Mutating a nanobody against a PTS sugar transporter

The target is a PTS sugar transporter from Arcanobacterium, or possibly one domain of it. The site considered here combines a short strand with neighboring helices and loops, offering hydrophobic, polar and charged groups.

Target sequence: MRITEEVAAERPHLQAEEVVAACGGITNIRRIDGSISRITLFLFDMTLVDVLRLRQMGIYSVVIQKESVQLIIGPEAETLLYKIAEKFGNPEEKF

Starting nanobody (VHH): QVQLVESGGGLVQAGDSLRLSCAASGRTFSRYDMGWFRQALGKEREFVAVITWRDGDTYYTDSVKGRFTISRDNAKNTVYLQMNSLKPEDTAVYYCARREWVLESSRRRLTNKYYWGQGTQVTVSS

Structure prediction before any mutation:
């Protein structure tokens, strides 16, 4: 059985790898903060942000700040943060 | 506690090759990204290369692409930097780094944390 999206067009299915790539890749990211409706990626080199690519993914609002880019993506923001952490994060280990 | 010990630096001529090694001890496991940074005299420390733990993907700064190769041997807990076609501009102290992504679930924050080695000098004469 495959889970399919029946949500309105305003809820994009964002891929963690594509969002990270549009922000200059994993090596360009210093920190990611999440909230209910947005994620904020703090970057080493702001010139690597591909705003057009982010908008093509369906991200309706992209806010450029001095050392960060905010992606206002609605209720899936926390899910995207966790997908990024799952793909790139280090799991805890038992000893 | 993490300890990273670099070796393999030295004085070479332009066009030569060197292989740097970084032995990791303590709590370093195959489940951490490993990388190399360098710092030339009077300049800021700059990214050189990283190899990810999950997929083994590699990323390089533009000035070393095609010349440098990062690799890892998880059985020996060691990361390597093969440096070919060295140029005087590659002269720097090279630092091994362990990069850890930390998810702070109570704060919904994913952050980088770096652990550094002591560095090894690479000098390339013309």
């Amino acid at each position: 059985m495959r889970i399919t999206e029946e949500v309105a067009a305003e809820r994009p299915h964002l891929q963690a790898e594509e969002v990270v790539a549009a922000c200059g890749g994993i090596t360009n990211i210093r920190r990611i903060d999440g909230s209910i409706s947005r994620i904020t990626l703090f970057l080493f080199d702001m010139t690597l942000v591909d705003v057009l690519r982010l908008r093509q993914m369906g991200i309706y609002s992209v806010v450029i700040q001095k050392e960060s880019v905010q992606l206002i993506i609605g209720p899936e923001a926390e899910t995207l943060l966790y997908k990024i952490a799952e793909k790139f994060g280090n799991p805890e280990e038992k000893f | 506690q993490v300890q990273l010990v670099e070796s393999g630096g030295g004085l070479v001529q332009a066009g030569d090759s060197l292989r740097l090694s970084c032995a990791a001890s303590g709590r370093t496991f195959s489940r951490y990204d490993m990388g190399w940074f360098r710092q030339a005299l009077g300049k800021e420390r700059e990214f050189v290369a990283v190899i990810t733990w999950r997929d083994g993907d590699t990323y390089y700064t533009d000035s070393v692409k095609g010349r440098f190769t990062i690799s890892r041997d998880n059985a020996k807990n060691t990361v390597y930097l093969q440096m070919n076609s060295l140029k005087p501009e590659d002269t720097a102290v090279y630092y091994c780094a362990r990069r850890e992504w930390v998810l702070e679930s109570s704060r919904r924050r994913l952050t980088n944390k770096y652990y550094w080695g002591q560095g090894t000098q690479v000098t390339v004469s013309s």

Every structure and binding outcome below is computed, not measured. Residues are numbered sequentially along each chain, without an antibody scheme. Mutations are always in the binder. Each candidate is built on the template, the best design so far, and replaces it only if predicted to bind better. The first template is the starting nanobody, which has no reliably modelled pose.

1. Put simply, Glu100Val leaves predicted binding about as it was. In CDR3, valine replaces a charged side chain and rests against target Asn90, but the template has no dependable contacts for comparison.

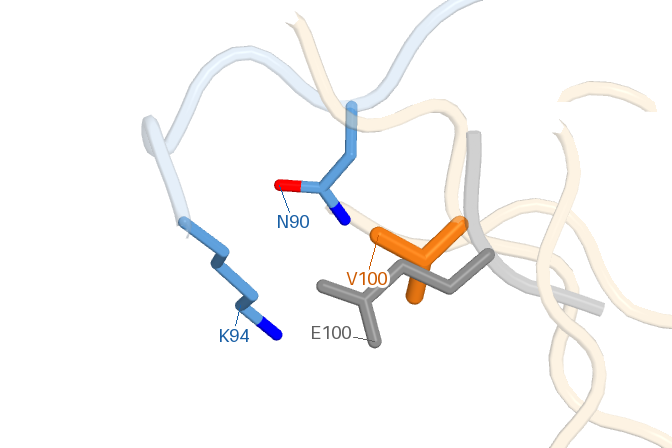
Glu100Val near target Asn90 and Lys94, with the old side chain gray, the new one orange and target residues blue. Only one of the repeated predictions is pictured each time, with dashes for its possible hydrogen bonds; some don't hold up in repeat predictions, and the text doesn't count them.

2. For Arg99Asp with Arg109Tyr, the affinity prediction is down. CDR3 loses two positive charges and gains a negative one. The pose remains uncertain, so neither mutation can be singled out.

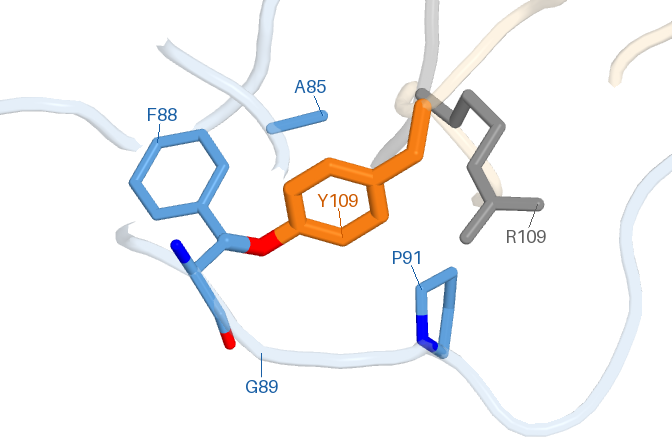
Arg109Tyr near target Ala85, Phe88, Gly89 and Pro91, with the old binder overlaid on the new pose.

3. The Trp53Thr variant shows reduced predicted binding. CDR2 trades a large aromatic for a small polar residue. Bulk may matter here, though neither design has a pose firm enough to show why.

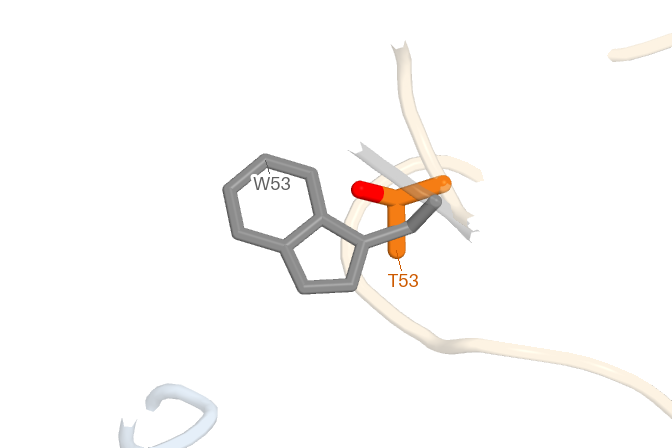
Trp53Thr, with the old binder overlaid on the new pose and no target residue near enough to draw.

4. If Tyr32Leu and Arg108Trp were made, binding would be expected to suffer. CDR1 loses an aromatic ring with its hydroxyl, and CDR3 loses a charge. No trustworthy pose emerges to separate their effects.

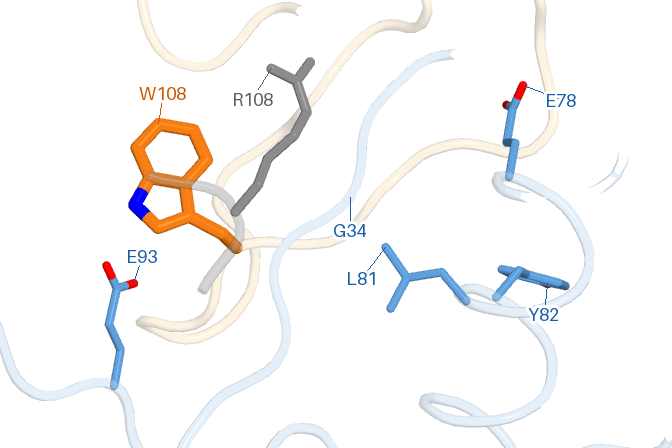
Arg108Trp with target Gly34, Glu78, Leu81, Tyr82 and Glu93.

5. Against the template, Arg54Ala with Leu110Tyr ranks lower in predicted binding. One mutation truncates a CDR2 side chain, and the other adds a phenolic ring to CDR3. The placement is again too uncertain to explain the loss.

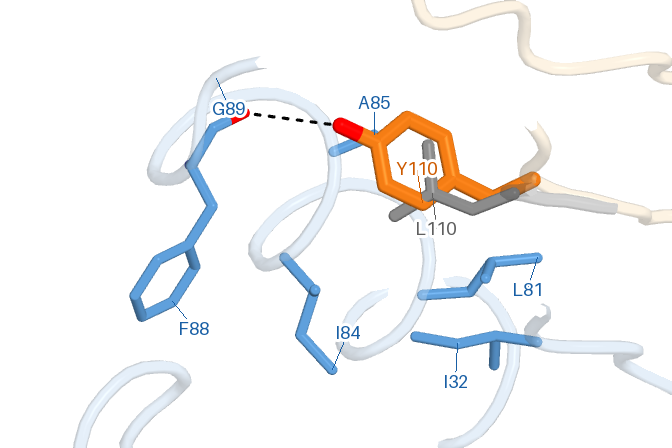
Leu110Tyr with target Ile32, Leu81, Ile84, Ala85, Phe88 and Gly89.

6. After Leu103Asp and Arg109Asn, modelled binding moves downward. CDR3 exchanges a hydrophobic side chain for an acid and a basic one for an amide, still without settling on the target.

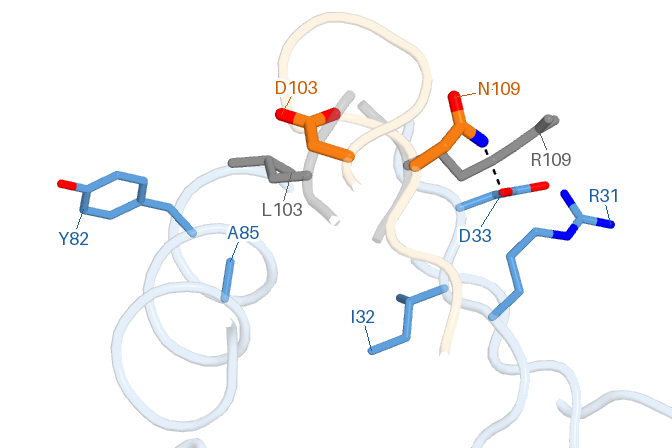
Arg109Asn and Leu103Asp with target Arg31, Ile32, Asp33, Tyr82 and Ala85.

7. Arg109Ser makes little difference to how tightly the binder is predicted to stick. The serine hydrogen-bonds to Asp33 on the target strand, so a small polar residue seems tolerable at this CDR3 position in the starting nanobody.

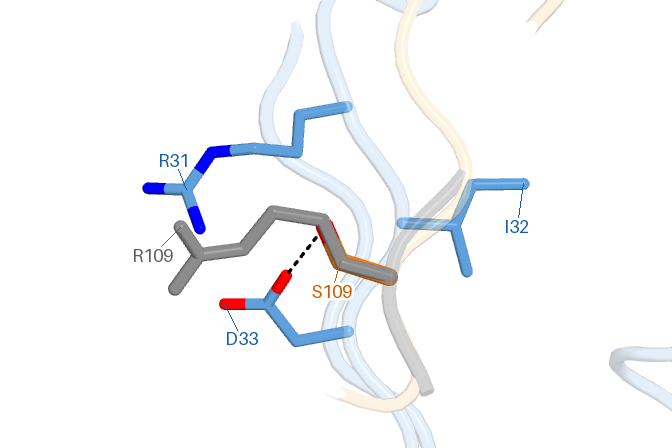
Arg109Ser beside target Arg31, Ile32 and Asp33.

8. For Phe29Ile with Arg31Glu, both in CDR1, the affinity prediction is flat. Binder Ile29 makes no lasting contact. Binder Glu31 lies against target Pro91 and forms a backbone hydrogen bond with target Asn90, without evident benefit.

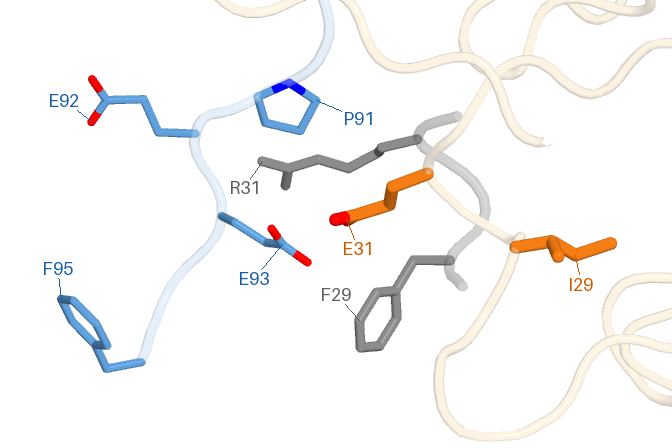
Arg31Glu and Phe29Ile near target Pro91, Glu92, Glu93 and Phe95.

9. The variant carrying Thr52Ser and Leu110Phe shows improved predicted binding and becomes the template. Where no pose was dependable before, Ser52 in CDR2 now meets target Thr27. Phe110 in CDR3 pairs its backbone with target Ile32 and nestles among target Ile32, Ile84, Ala85, Phe88 and Gly89. This hydrophobic patch between strand and helix plausibly suits a nonpolar ring, though the two mutations share the credit.

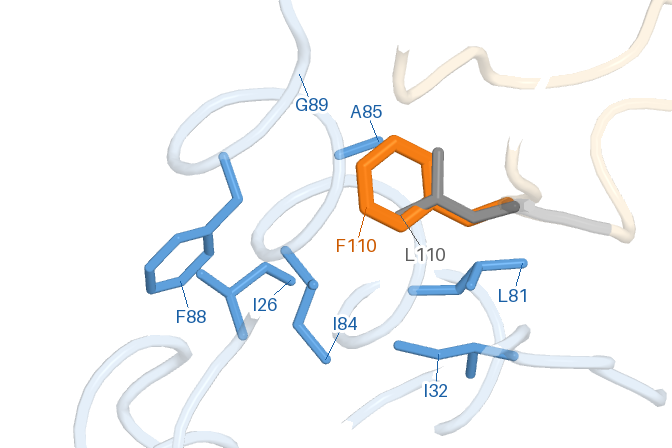
Leu110Phe among target Ile26, Ile32, Leu81, Ile84, Ala85, Phe88 and Gly89.

10. If Tyr59Ile and Thr111Val were made, binding would be expected to improve greatly, so both enter the template. Position 59 in CDR2 still contacts target Thr27 and Asn28, and position 111 in CDR3 still contacts target Arg31. Elsewhere, binder Glu100 leaves target Asn90, and binder Arg109 leaves target Arg31. Both new side chains lack a hydroxyl and may pack more comfortably, but the contacts do not account for so large a gain.

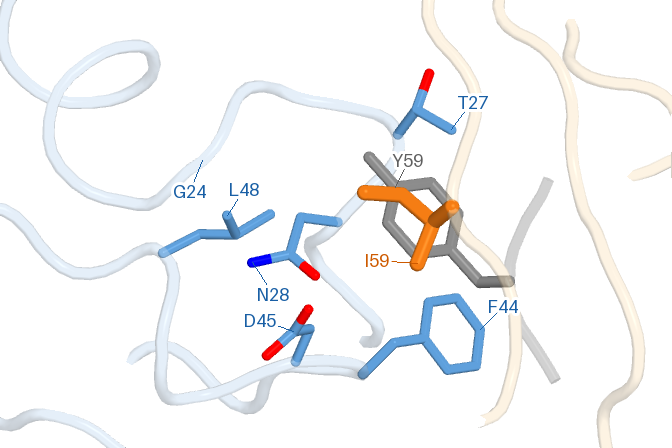
Tyr59Ile with target Gly24, Thr27, Asn28, Phe44, Asp45 and Leu48.

11. Against the template, Ser52Thr ranks far lower in predicted binding. Serine both touches and hydrogen-bonds to target Thr27, whereas threonine only touches it. Binder Arg109 regains target Arg31, but binder Arg99 loses its hydrogen bonds to the backbone of target Thr27 and Ile29. The extra methyl probably crowds this spot. This lone reversal shows that Ser52 matters in the current template.

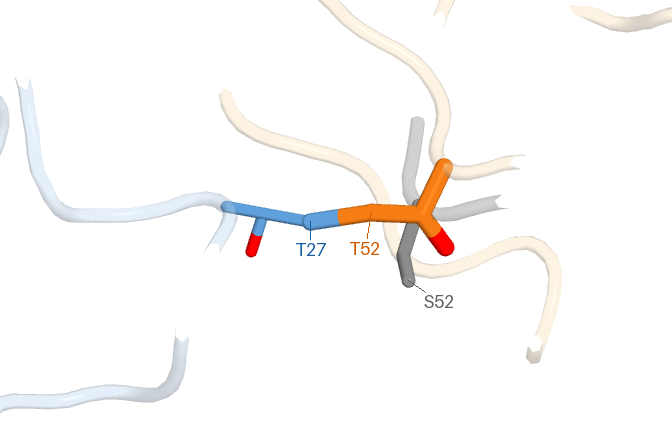
Ser52Thr beside target Thr27.

12. After Trp53Tyr, modelled binding moves sharply upward, and the mutation is carried forward. Neither ring keeps steady contact with the target, so the effect is presumably indirect. Binder Tyr32 gains target Pro91, binder Ser105 gains a backbone hydrogen bond with target Tyr82, and binder Arg109 meets target Arg31. Binder Trp101 leaves target Arg30, and binder Phe110 leaves target Phe88. Since threonine fared worse earlier, a medium-sized aromatic may best support the loops.

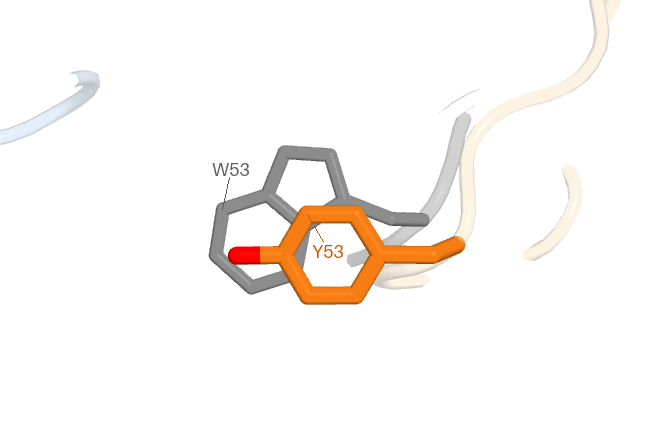
Trp53Tyr, with no target residue near enough to draw.

13. Phe110Leu with Asn112Pro makes the binder stick less tightly in the prediction. Leucine keeps the backbone pairing with target Ile32 but no longer reaches target Ile84 or Gly89. Proline at CDR3 position 112 touches target Arg30 and Arg31, but it has no backbone NH or side-chain amide, and both of asparagine's hydrogen bonds to the target Arg30 backbone disappear. Binder Arg99 also lets go of target Thr27. Either mutation could be responsible, and new contacts with target Phe88 and Asn90 do not compensate.

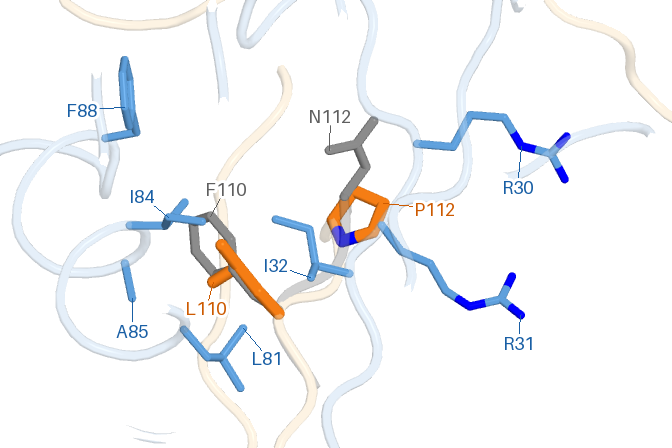
Phe110Leu and Asn112Pro with target Arg30, Arg31, Ile32, Leu81, Ile84, Ala85 and Phe88.

14. For Tyr114Phe, the affinity prediction is essentially level. Either ring at this CDR3 position only grazes target Phe44, so the hydroxyl appears dispensable.

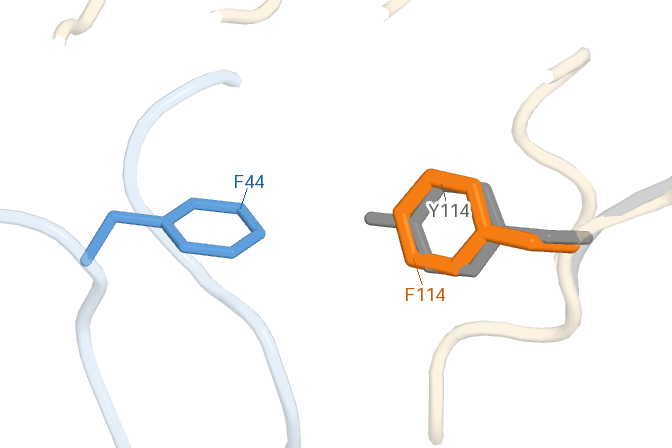
Tyr114Phe near target Phe44.

15. The variant carrying Tyr32Met and Phe110Asn shows greatly reduced predicted binding, and the pose becomes unreliable. In the template, binder Tyr32 lies on target Pro91 and hydrogen-bonds to target Glu93, while binder Phe110 fills the hydrophobic patch. Methionine lacks the hydroxyl, and asparagine is poorly suited to nonpolar surroundings. Their separate costs are unknown.

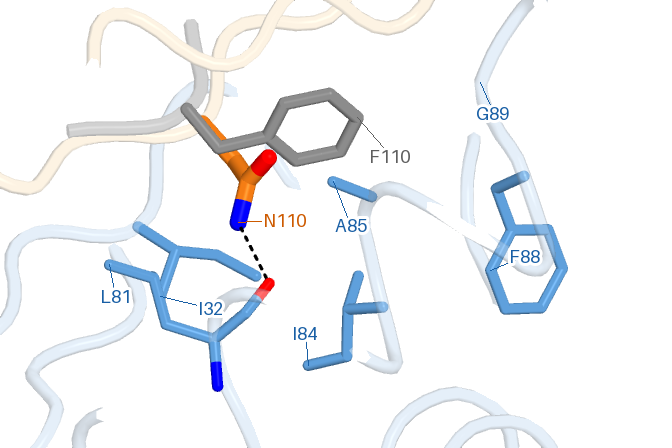
Phe110Asn with target Ile32, Leu81, Ile84, Ala85, Phe88 and Gly89.

16. If Arg109Gly were made, binding would be expected to weaken. Arginine packs against target Arg31 and Asp33, despite sharing the former's positive charge. Glycine merely brushes target Ile32, Asp33 and Leu81. The binder's CDR1 shifts from target Pro91 toward Asn90, and binder Ser105 loses its bond with target Tyr82. Given that serine was tolerated earlier, the cost may come from a looser backbone or from having no side chain at all.

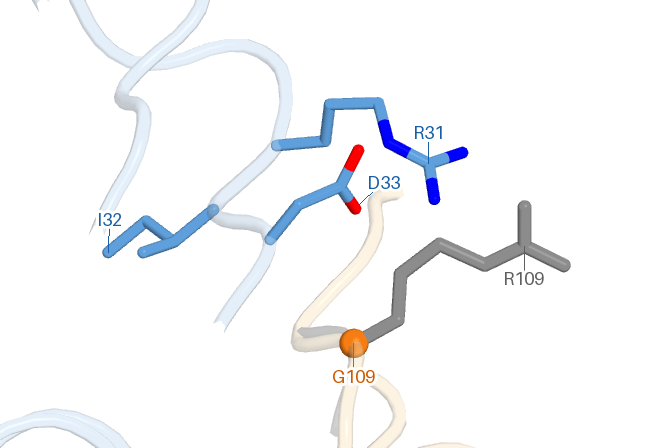
Arg109Gly beside target Arg31, Ile32 and Asp33.

17. Against the template, Thr28Ser with Glu100Asp ranks about equally in predicted binding. Position 28 in CDR1 eases away from target Glu93, either acid at 100 scarcely reaches target Asn90, and binder Trp101 regains target Arg30. Both mutated positions seem peripheral.

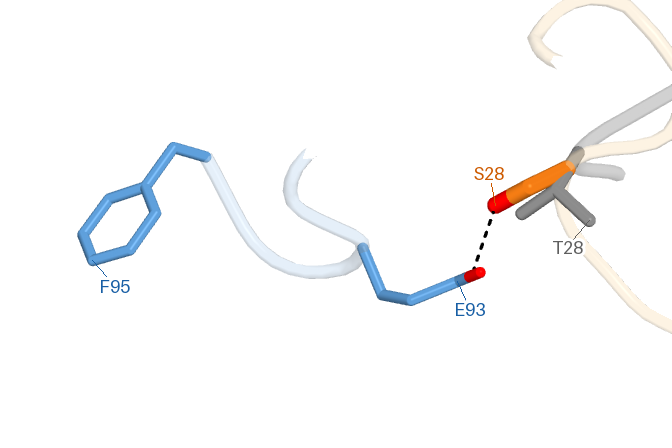
Thr28Ser near target Glu93 and Phe95.

The best design is candidate 12, carrying Thr52Ser, Trp53Tyr, Tyr59Ile, Leu110Phe and Thr111Val. It has a confidently modelled interface and is predicted to bind far better than the starting nanobody.

Final sequence: QVQLVESGGGLVQAGDSLRLSCAASGRTFSRYDMGWFRQALGKEREFVAVISYRDGDTIYTDSVKGRFTISRDNAKNTVYLQMNSLKPEDTAVYYCARREWVLESSRRRFVNKYYWGQGTQVTVSS

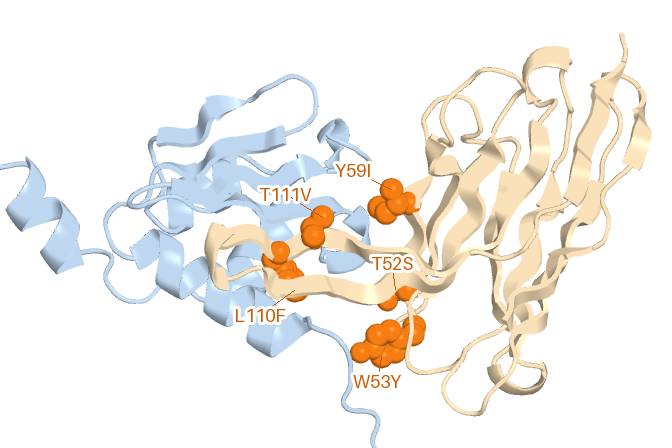
The final complex, with the target pale blue, the binder pale orange and side chains that differ from the start as orange spheres.

The predictions favor a CDR3 that runs along the target strand, with binder Arg108, Phe110 and Asn112 pairing backbone to backbone with target Gly34, Ile32 and Arg30. They favor a nonpolar aromatic at binder position 110 for the patch around target Ile84 and Ala85, although that position is never mutated alone. Binder Arg108 also forms a salt bridge with target Glu78, and binder Leu103 covers target Tyr82 and Ala85.

Around target Thr27, the preferred binder has a small serine at 52 and an arginine at 99 that bonds to the target backbone. Tyrosine is favored at 53, apparently indirectly, and aliphatic residues at 59 and 111 are favored as a pair. At the edges, binder Tyr32 engages target Pro91 and Glu93, while framework Phe47 and Lys65 meet target Phe44 and Asp45, respectively.

The clearest things to avoid in the binder are threonine at 52 or 53 and glycine at 109. Proline at 112 and leucine, tyrosine or asparagine at 110 are suspect, on the evidence of paired mutations only. Conservative changes at 28, 100 and 114 are predicted to matter little.